Researcher: The target is glycine cleavage system protein R from Myxococcia, and the binder is a 65-residue miniprotein.

Target sequence: MRSLVVTIVGPDQEGIVESLSSAVAKHGATWVESRMALLAGQFAGIFHASVPDDQAEGLCTSLKACEDRGLSVVIQDVVQDVADEVAKQEHRLARLDLVGGDRTGIVAAVSRALLDVGVNVVELETECLGAPWSGGTLFKATAILEVPEDSSLTSIQEVLEALASDLMVEIEFAVADD

Starting binder: SSEIERLKGLSPEEVLAAAREYLATASADDPEVKRYMNAVRKLLRGNKELKYELFYLYDEFINSQ

Folding the sequences together gives this model.
Amino acid sequence: MRSLVVTIVGPDQEGIVESLSSAVAKHGATWVESRMALLAGQFAGIFHASVPDDQAEGLCTSLKACEDRGLSVVIQDVVQDVADEVAKQEHRLARLDLVGGDRTGIVAAVSRALLDVGVNVVELETECLGAPWSGGTLFKATAILEVPEDSSLTSIQEVLEALASDLMVEIEFAVADD
Amino acid sequence: SSEIERLKGLSPEEVLAAAREYLATASADDPEVKRYMNAVRKLLRGNKELKYELFYLYDEFINSQ
Repeated sequence: MRSLVVTIVGPDQEGIVESLSSAVAKHGATWVESRMALLAGQFAGIFHASVPDDQAEGLCTSLKACEDRGLSVVIQDVVQDVADEVAKQEHRLARLDLVGGDRTGIVAAVSRALLDVGVNVVELETECLGAPWSGGTLFKATAILEVPEDSSLTSIQEVLEALASDLMVEIEFAVADD
Repeated sequence: SSEIERLKGLSPEEVLAAAREYLATASADDPEVKRYMNAVRKLLRGNKELKYELFYLYDEFINSQ
């Protein structure tokens, strides 16, 4: 069995996920995990497939055929033991939620503050929302964070509250319990 | 500040109404405005609807300057 990590980007079109999943199934591979999104007319996706050794070349060929549709496909052959070992590094998961007025620089300011205290951003989702009572917009962000086990949670919370006051936004930060 | 002291004891709805009145005559150049708005923000924690209204109100104020 070989682990393949596949990245696909390009203009949105019907049937992208169906084509990928059909290729995976045709070669007896397992769809292990994935993240895929459509933003501003562009598709971007990454998925992990486990494939029999004798099917791996055929699967790669099938996936690369998507390039005929104007998609870019990058395939990485990864060692599963290394991927598992990296995922087990000494970190705690945390969630950050932010809401405030829609303005430039919020993501940059928050990400800089997190970097300065050693916190990694694993996932980030943002959106602009219309206010229920008006045509104005709000900015919301949700992030999944990796916090080093030995980091001071109180110090992180204090940095985030100072930033929230400076930006006039609300930031909620919570560490997941094991 | 005396404006922040006037917020004590108000209901969440009254706090938001006070913030609206305060901003009607304020200038974004005044550093006390942000201190006041942060005091209001902290008083409205736990009320998602009023918190969203506060952020909309502040966004309009900043963009109108």

What is the site like?

Modeller: It combines nonpolar Val99, Leu138 and Met168, an open patch at Gly100 and Gly101, and acidic Asp166 and Glu170. The binder meets it mainly with helices 3 and 4. Residues numbered 99 or above are the target's, and the rest are the binder's. All structures and binding effects here are computed judgements of the interface, not measurements.

Researcher: With the starting design as the template, what does R41Y/Y58H do?

Modeller: It makes a much poorer predicted binder, with no reliable pose. In the template, Arg41 on helix 3 forms salt bridges with Glu161 and Glu170, and Tyr58 on helix 4 rests against Met168. Losing the positive charge may matter, as may shrinking the ring.

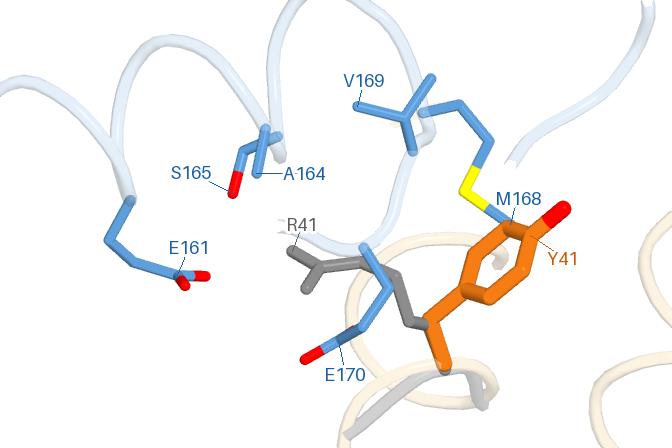
R41Y overlaid on the template's pose near Glu161, Ser165 and Glu170, with old side chains gray, new ones orange and target residues blue. Here and below, any dashes link polar atoms that lie close in one sampled model; the discussion ignores those that don't recur across predictions.

Researcher: And K34L/D59S?

Modeller: This mutant is a better predicted binder and becomes the template. On helix 3, Leu34 gives up lysine's salt bridge and hydrogen bond to Asp166 but still touches it and now reaches Met168. On helix 4, Ser59 keeps aspartate's contact with Gly101. Extra nonpolar packing could help, as could less negative charge facing an acidic site.

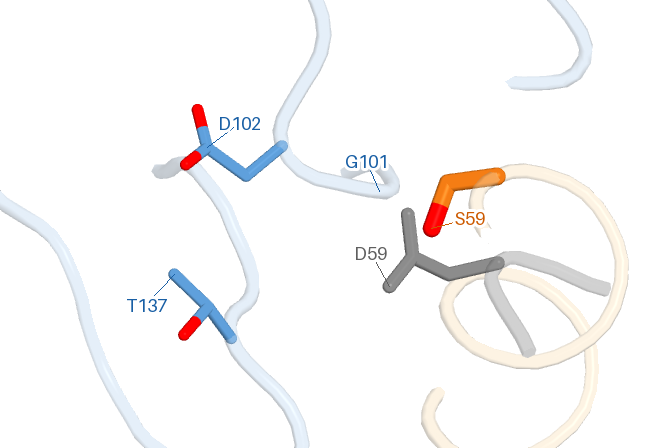
D59S beside Gly101, Asp102 and Thr137.

Researcher: How does L54F/Y56E fare on helix 4?

Modeller: The pair is predicted to be harmful. Phe54 touches Met168 just as leucine does. Tyr56 lies against Ser134 and Gly136, whereas Glu56 meets Leu138, probably an awkward neighbour for a charge.

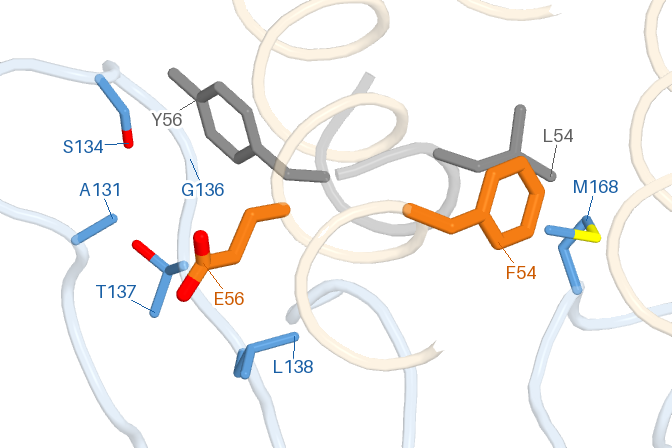
Y56E and L54F with Ser134, Gly136, Leu138 and Met168.

Researcher: What about E49R/F55Y, on the same helix?

Modeller: That is a poorer predicted binder. Arg49 loses glutamate's contact with Pro132. Phe55 spans Val99, Gly100 and Met168 through Glu170; tyrosine keeps much of this, trades Val169 for Leu138 and hydrogen-bonds to Glu170. The new bond does not bring a net gain.

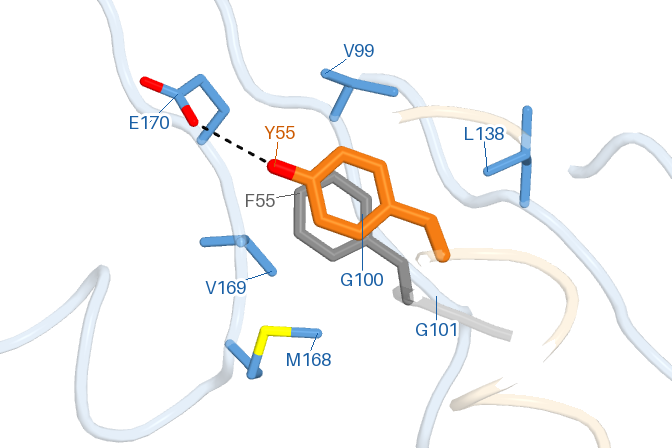
F55Y among Val99, Gly100, Leu138, Met168 and Glu170.

Researcher: Where does L34Y/E53W come out?

Modeller: It is predicted to be very harmful, and the placement becomes uncertain. Glu53, on helix 4, hydrogen-bonds to the backbone of Trp133 and Ser134. Tryptophan cannot accept those bonds as a carboxylate does, and tyrosine may fit less well than Leu34 beside Met168.

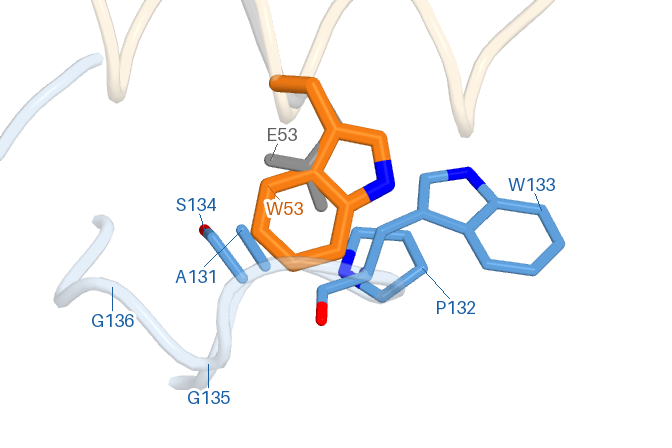
E53W superimposed on the template's pose by Pro132, Trp133 and Ser134.

Researcher: And isoleucine twice, N38I/E49I?

Modeller: The result is a far poorer predicted binder. Ile49 retains Pro132. On helix 3, Ile38 still touches Ser165 but loses Met168 and asparagine's hydrogen bond to the Ser165 backbone, which suggests that the amide is useful.

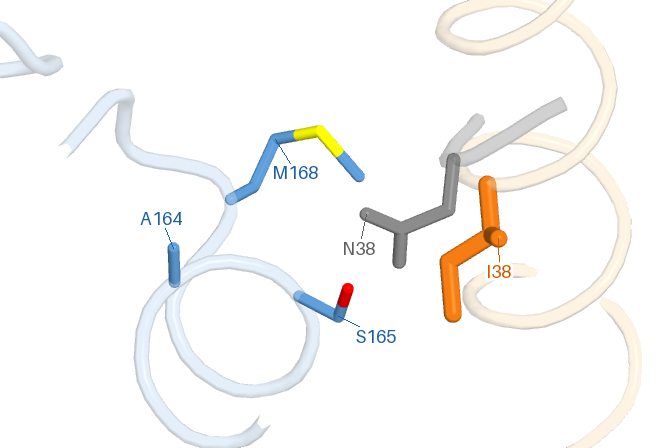
N38I next to Ala164, Ser165 and Met168.

Researcher: What happens with M37D/Y52R?

Modeller: These changes are predicted to be severely harmful, leaving no trustworthy pose. Met37 on helix 3 leans on Met168, while Tyr52 on helix 4 covers Val99, Leu129, Pro132 and Leu138. Both surfaces are nonpolar and presumably ill suited to charged replacements.

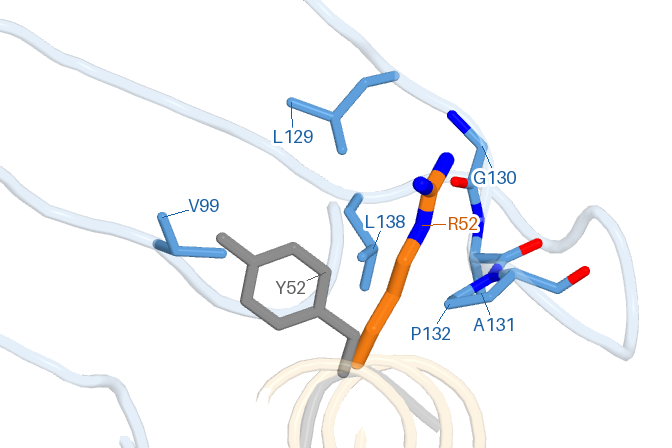
Y52R laid onto the template's pose near Val99, Leu129, Pro132 and Leu138.

Researcher: How about L34Y/F55L?

Modeller: It is a much poorer predicted binder. Tyr34 hydrogen-bonds to Asp166 but lacks leucine's contact with Met168. Leu55 keeps Val99 and Val169 while losing the ring's contacts with Gly100, Met168 and Glu170. Uncovering Met168 at both positions may be the cost.

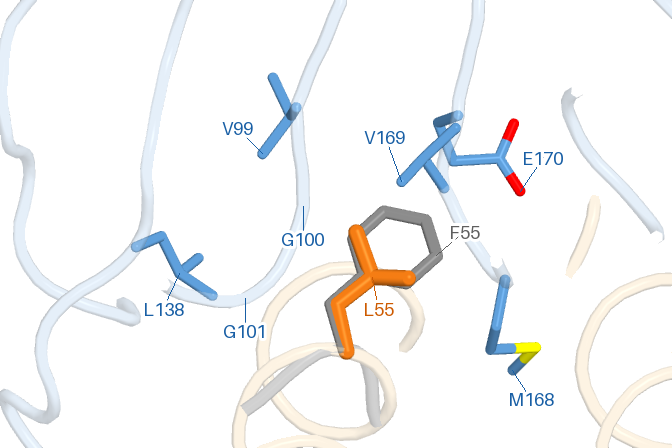
F55L with Val99, Gly100, Met168 and Val169.

Researcher: What does Y52W/F55R give?

Modeller: A far poorer predicted binder, with no dependable pose. Arginine would bring charge onto the largely nonpolar patch under Phe55, and tryptophan may crowd Tyr52's place by Val99 and Leu138. Neither explanation is tested alone.

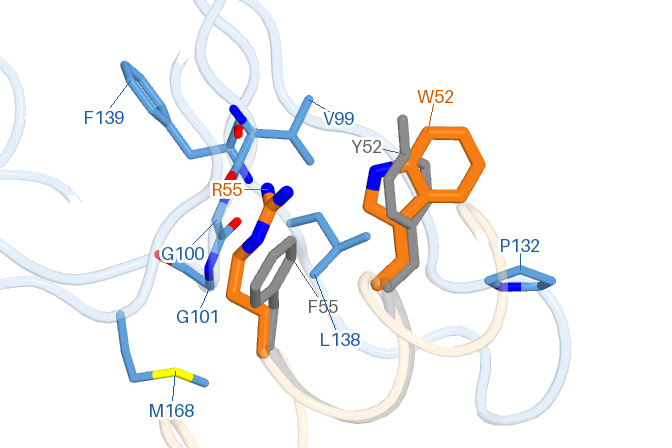
F55R and Y52W overlaid on the template's pose near Val99, Pro132, Leu138 and Met168.

Researcher: And Y52F/F55I at those same positions?

Modeller: This combination is predicted to be harmful. Phe52 holds Val99 and Leu138 but drops Leu129 and Pro132. Ile55 keeps only Gly100 and Glu170, so a branched side chain seems to cover this surface less well than a flat ring.

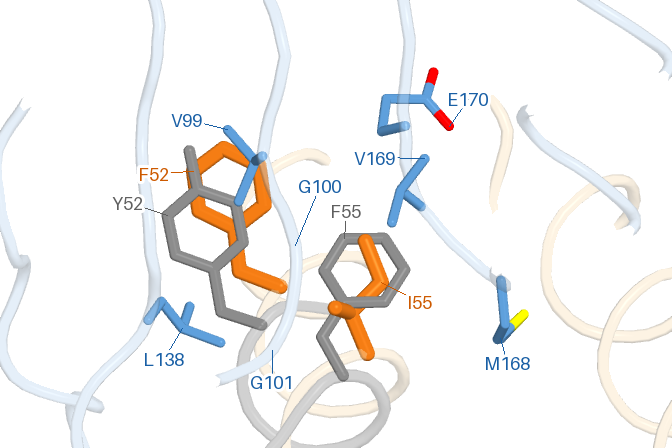
F55I and Y52F with Val99, Gly100, Leu138 and Glu170.

Researcher: What is the call on N38Y/E53M?

Modeller: The mutant is a much poorer predicted binder. Tyr38 makes no lasting contact where asparagine bonds to Ser165. Met53 touches Trp133 but loses glutamate's hydrogen bonds to that loop. Both changes remove polar links to the target's backbone, a plausible cause.

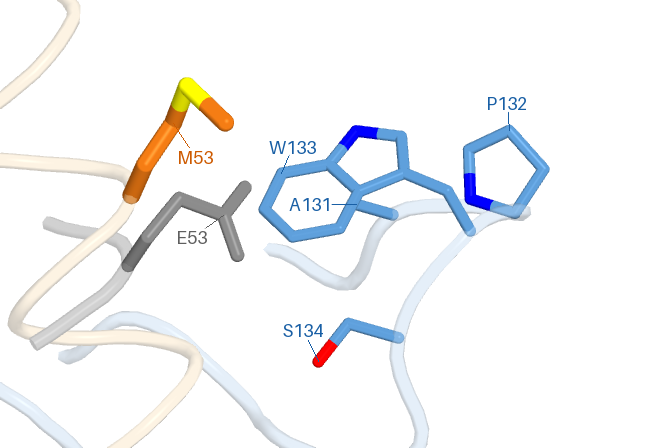
E53M beside Pro132, Trp133 and Ser134.

Researcher: How does L34W/F55Y compare?

Modeller: It is predicted to be strongly harmful. Trp34 bonds to the Ser165 backbone instead of lying against Asp166 and Met168. Tyr55 bonds to Glu170 but leaves Val99. Met37 and Asn38 also lose Met168, hinting that the bulkier residues displace helix 3.

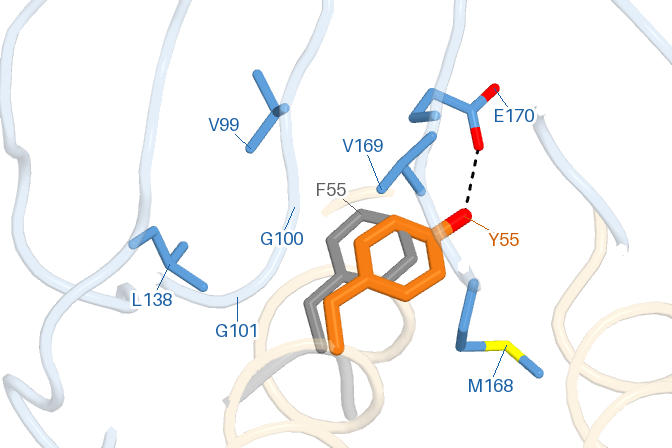
F55Y near Val99, Gly100, Met168 and Glu170.

Researcher: And L54A/F55Y?

Modeller: That makes a far poorer predicted binder. Ala54 falls short of Met168, which leucine reaches, and Tyr55 gains the Glu170 bond while losing Val169. A gap beside Met168 may hurt, though tyrosine's own share is unknown because it never appears alone.

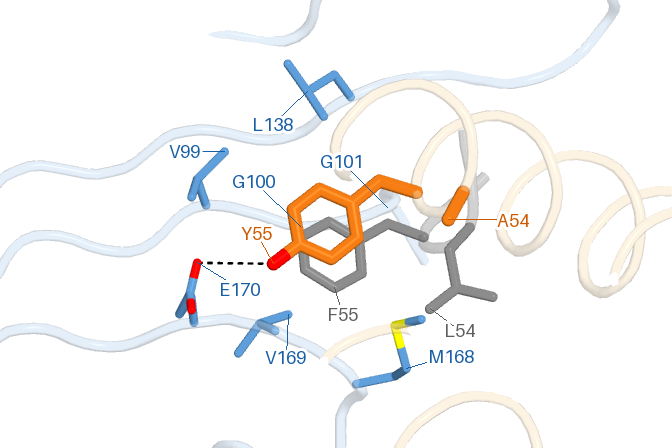
F55Y and L54A with Val99, Met168, Val169 and Glu170.

Researcher: What about N38F/Y56F?

Modeller: Together they are predicted to be very harmful, and no convincing pose emerges. Phenylalanine cannot make Asn38's hydrogen bond to Ser165. At 56, beside Ser134 and Gly136, only a hydroxyl goes, so I suspect position 38 more, without proof.

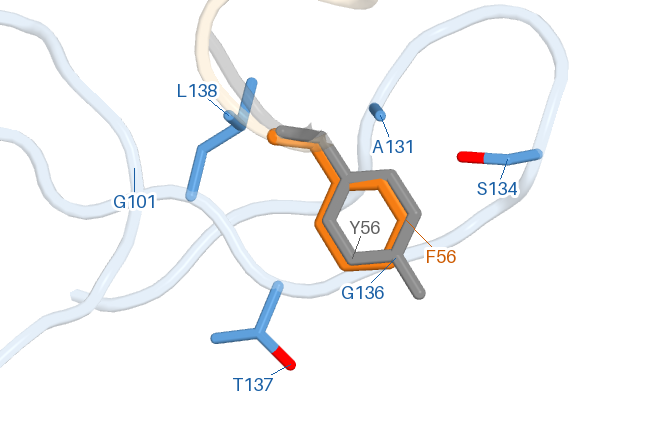
Y56F placed on the template's pose by Ser134, Gly136 and Leu138.

Researcher: How does K51L/E60A do on helix 4?

Modeller: It is predicted to be helpful and becomes the template. Leu51 gives up lysine's salt bridge and only grazes Glu170. Ala60 brushes Ser134 through Gly136, where glutamate has no stable contact. These light touches hardly explain the gain. It may be indirect: Arg45, in the loop between the helices, pairs with Glu170, Arg41 bonds to the Val169 backbone, and Phe55 reaches Leu138.

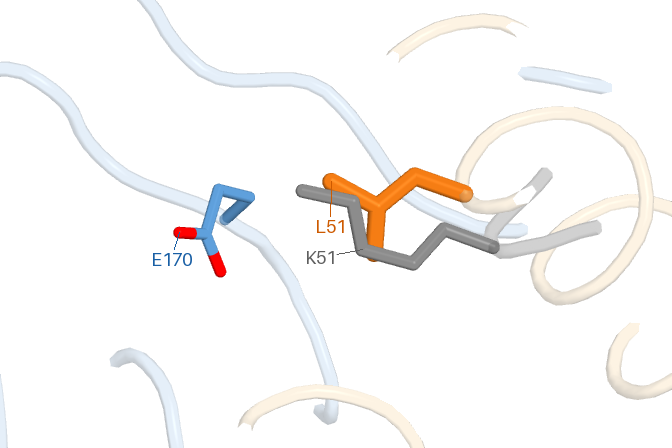
K51L beside Glu170.

Researcher: And R45S/F55W?

Modeller: It is a much poorer predicted binder. Ser45 loses arginine's salt bridge to Glu170, while Trp55 keeps phenylalanine's contacts except Val169. The missing charge pair is a likely contributor, but the larger ring could be too.

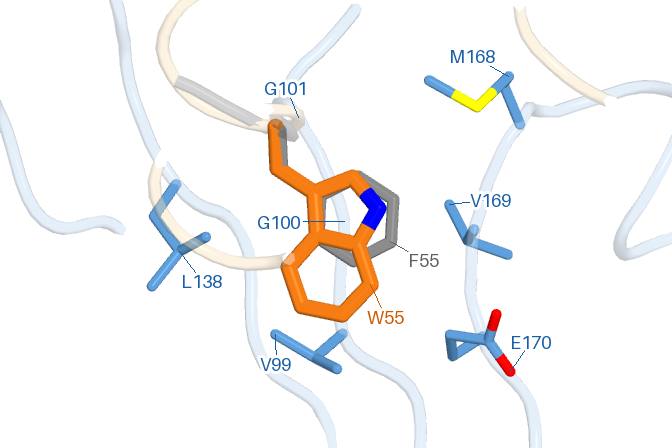
F55W among Val99, Leu138, Met168, Val169 and Glu170.

Researcher: Which design is best overall?

Modeller: The one carrying K34L/K51L/D59S/E60A. It is a far better predicted binder than the start, with a confidently modelled interface.

Its sequence: SSEIERLKGLSPEEVLAAAREYLATASADDPEVLRYMNAVRKLLRGNKELLYELFYLYSAFINSQ

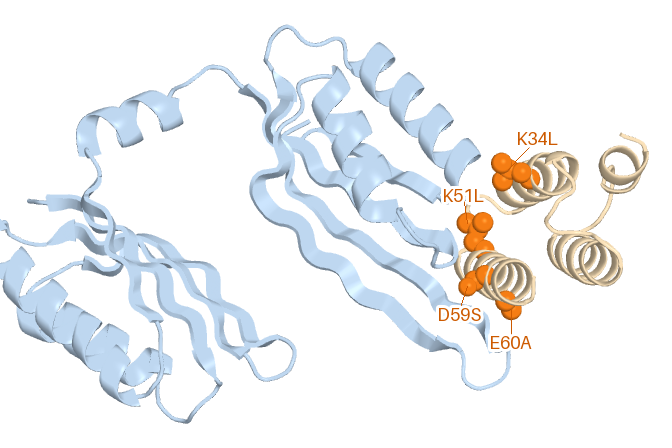
The final complex, with the target pale blue, the binder pale orange and side chains that differ from the start as orange spheres.

Researcher: So what does this target want from a binder?

Modeller: The predictions favor nonpolar cover around Met168, supplied by Leu34, Met37, Leu54, Phe55 and Tyr58. Phe55 also spans Val99, Gly100 and Leu138, flanked by the rings of Tyr52 and Tyr56, and every mutant replacing it is a poorer predicted binder. Around that core, they favor Asn38 bonding to the Ser165 backbone, arginines at 41 and 45 facing Glu170, and small Ser59, which ends up bonding to the Thr137 backbone. Leu51 and Ala60 are favored as a pair.

The predictions argue against charges on the nonpolar patch, large aromatics at 34, and hydrophobic replacements for Asn38 or Glu53. Since all changes come in pairs, each single-position preference remains an inference.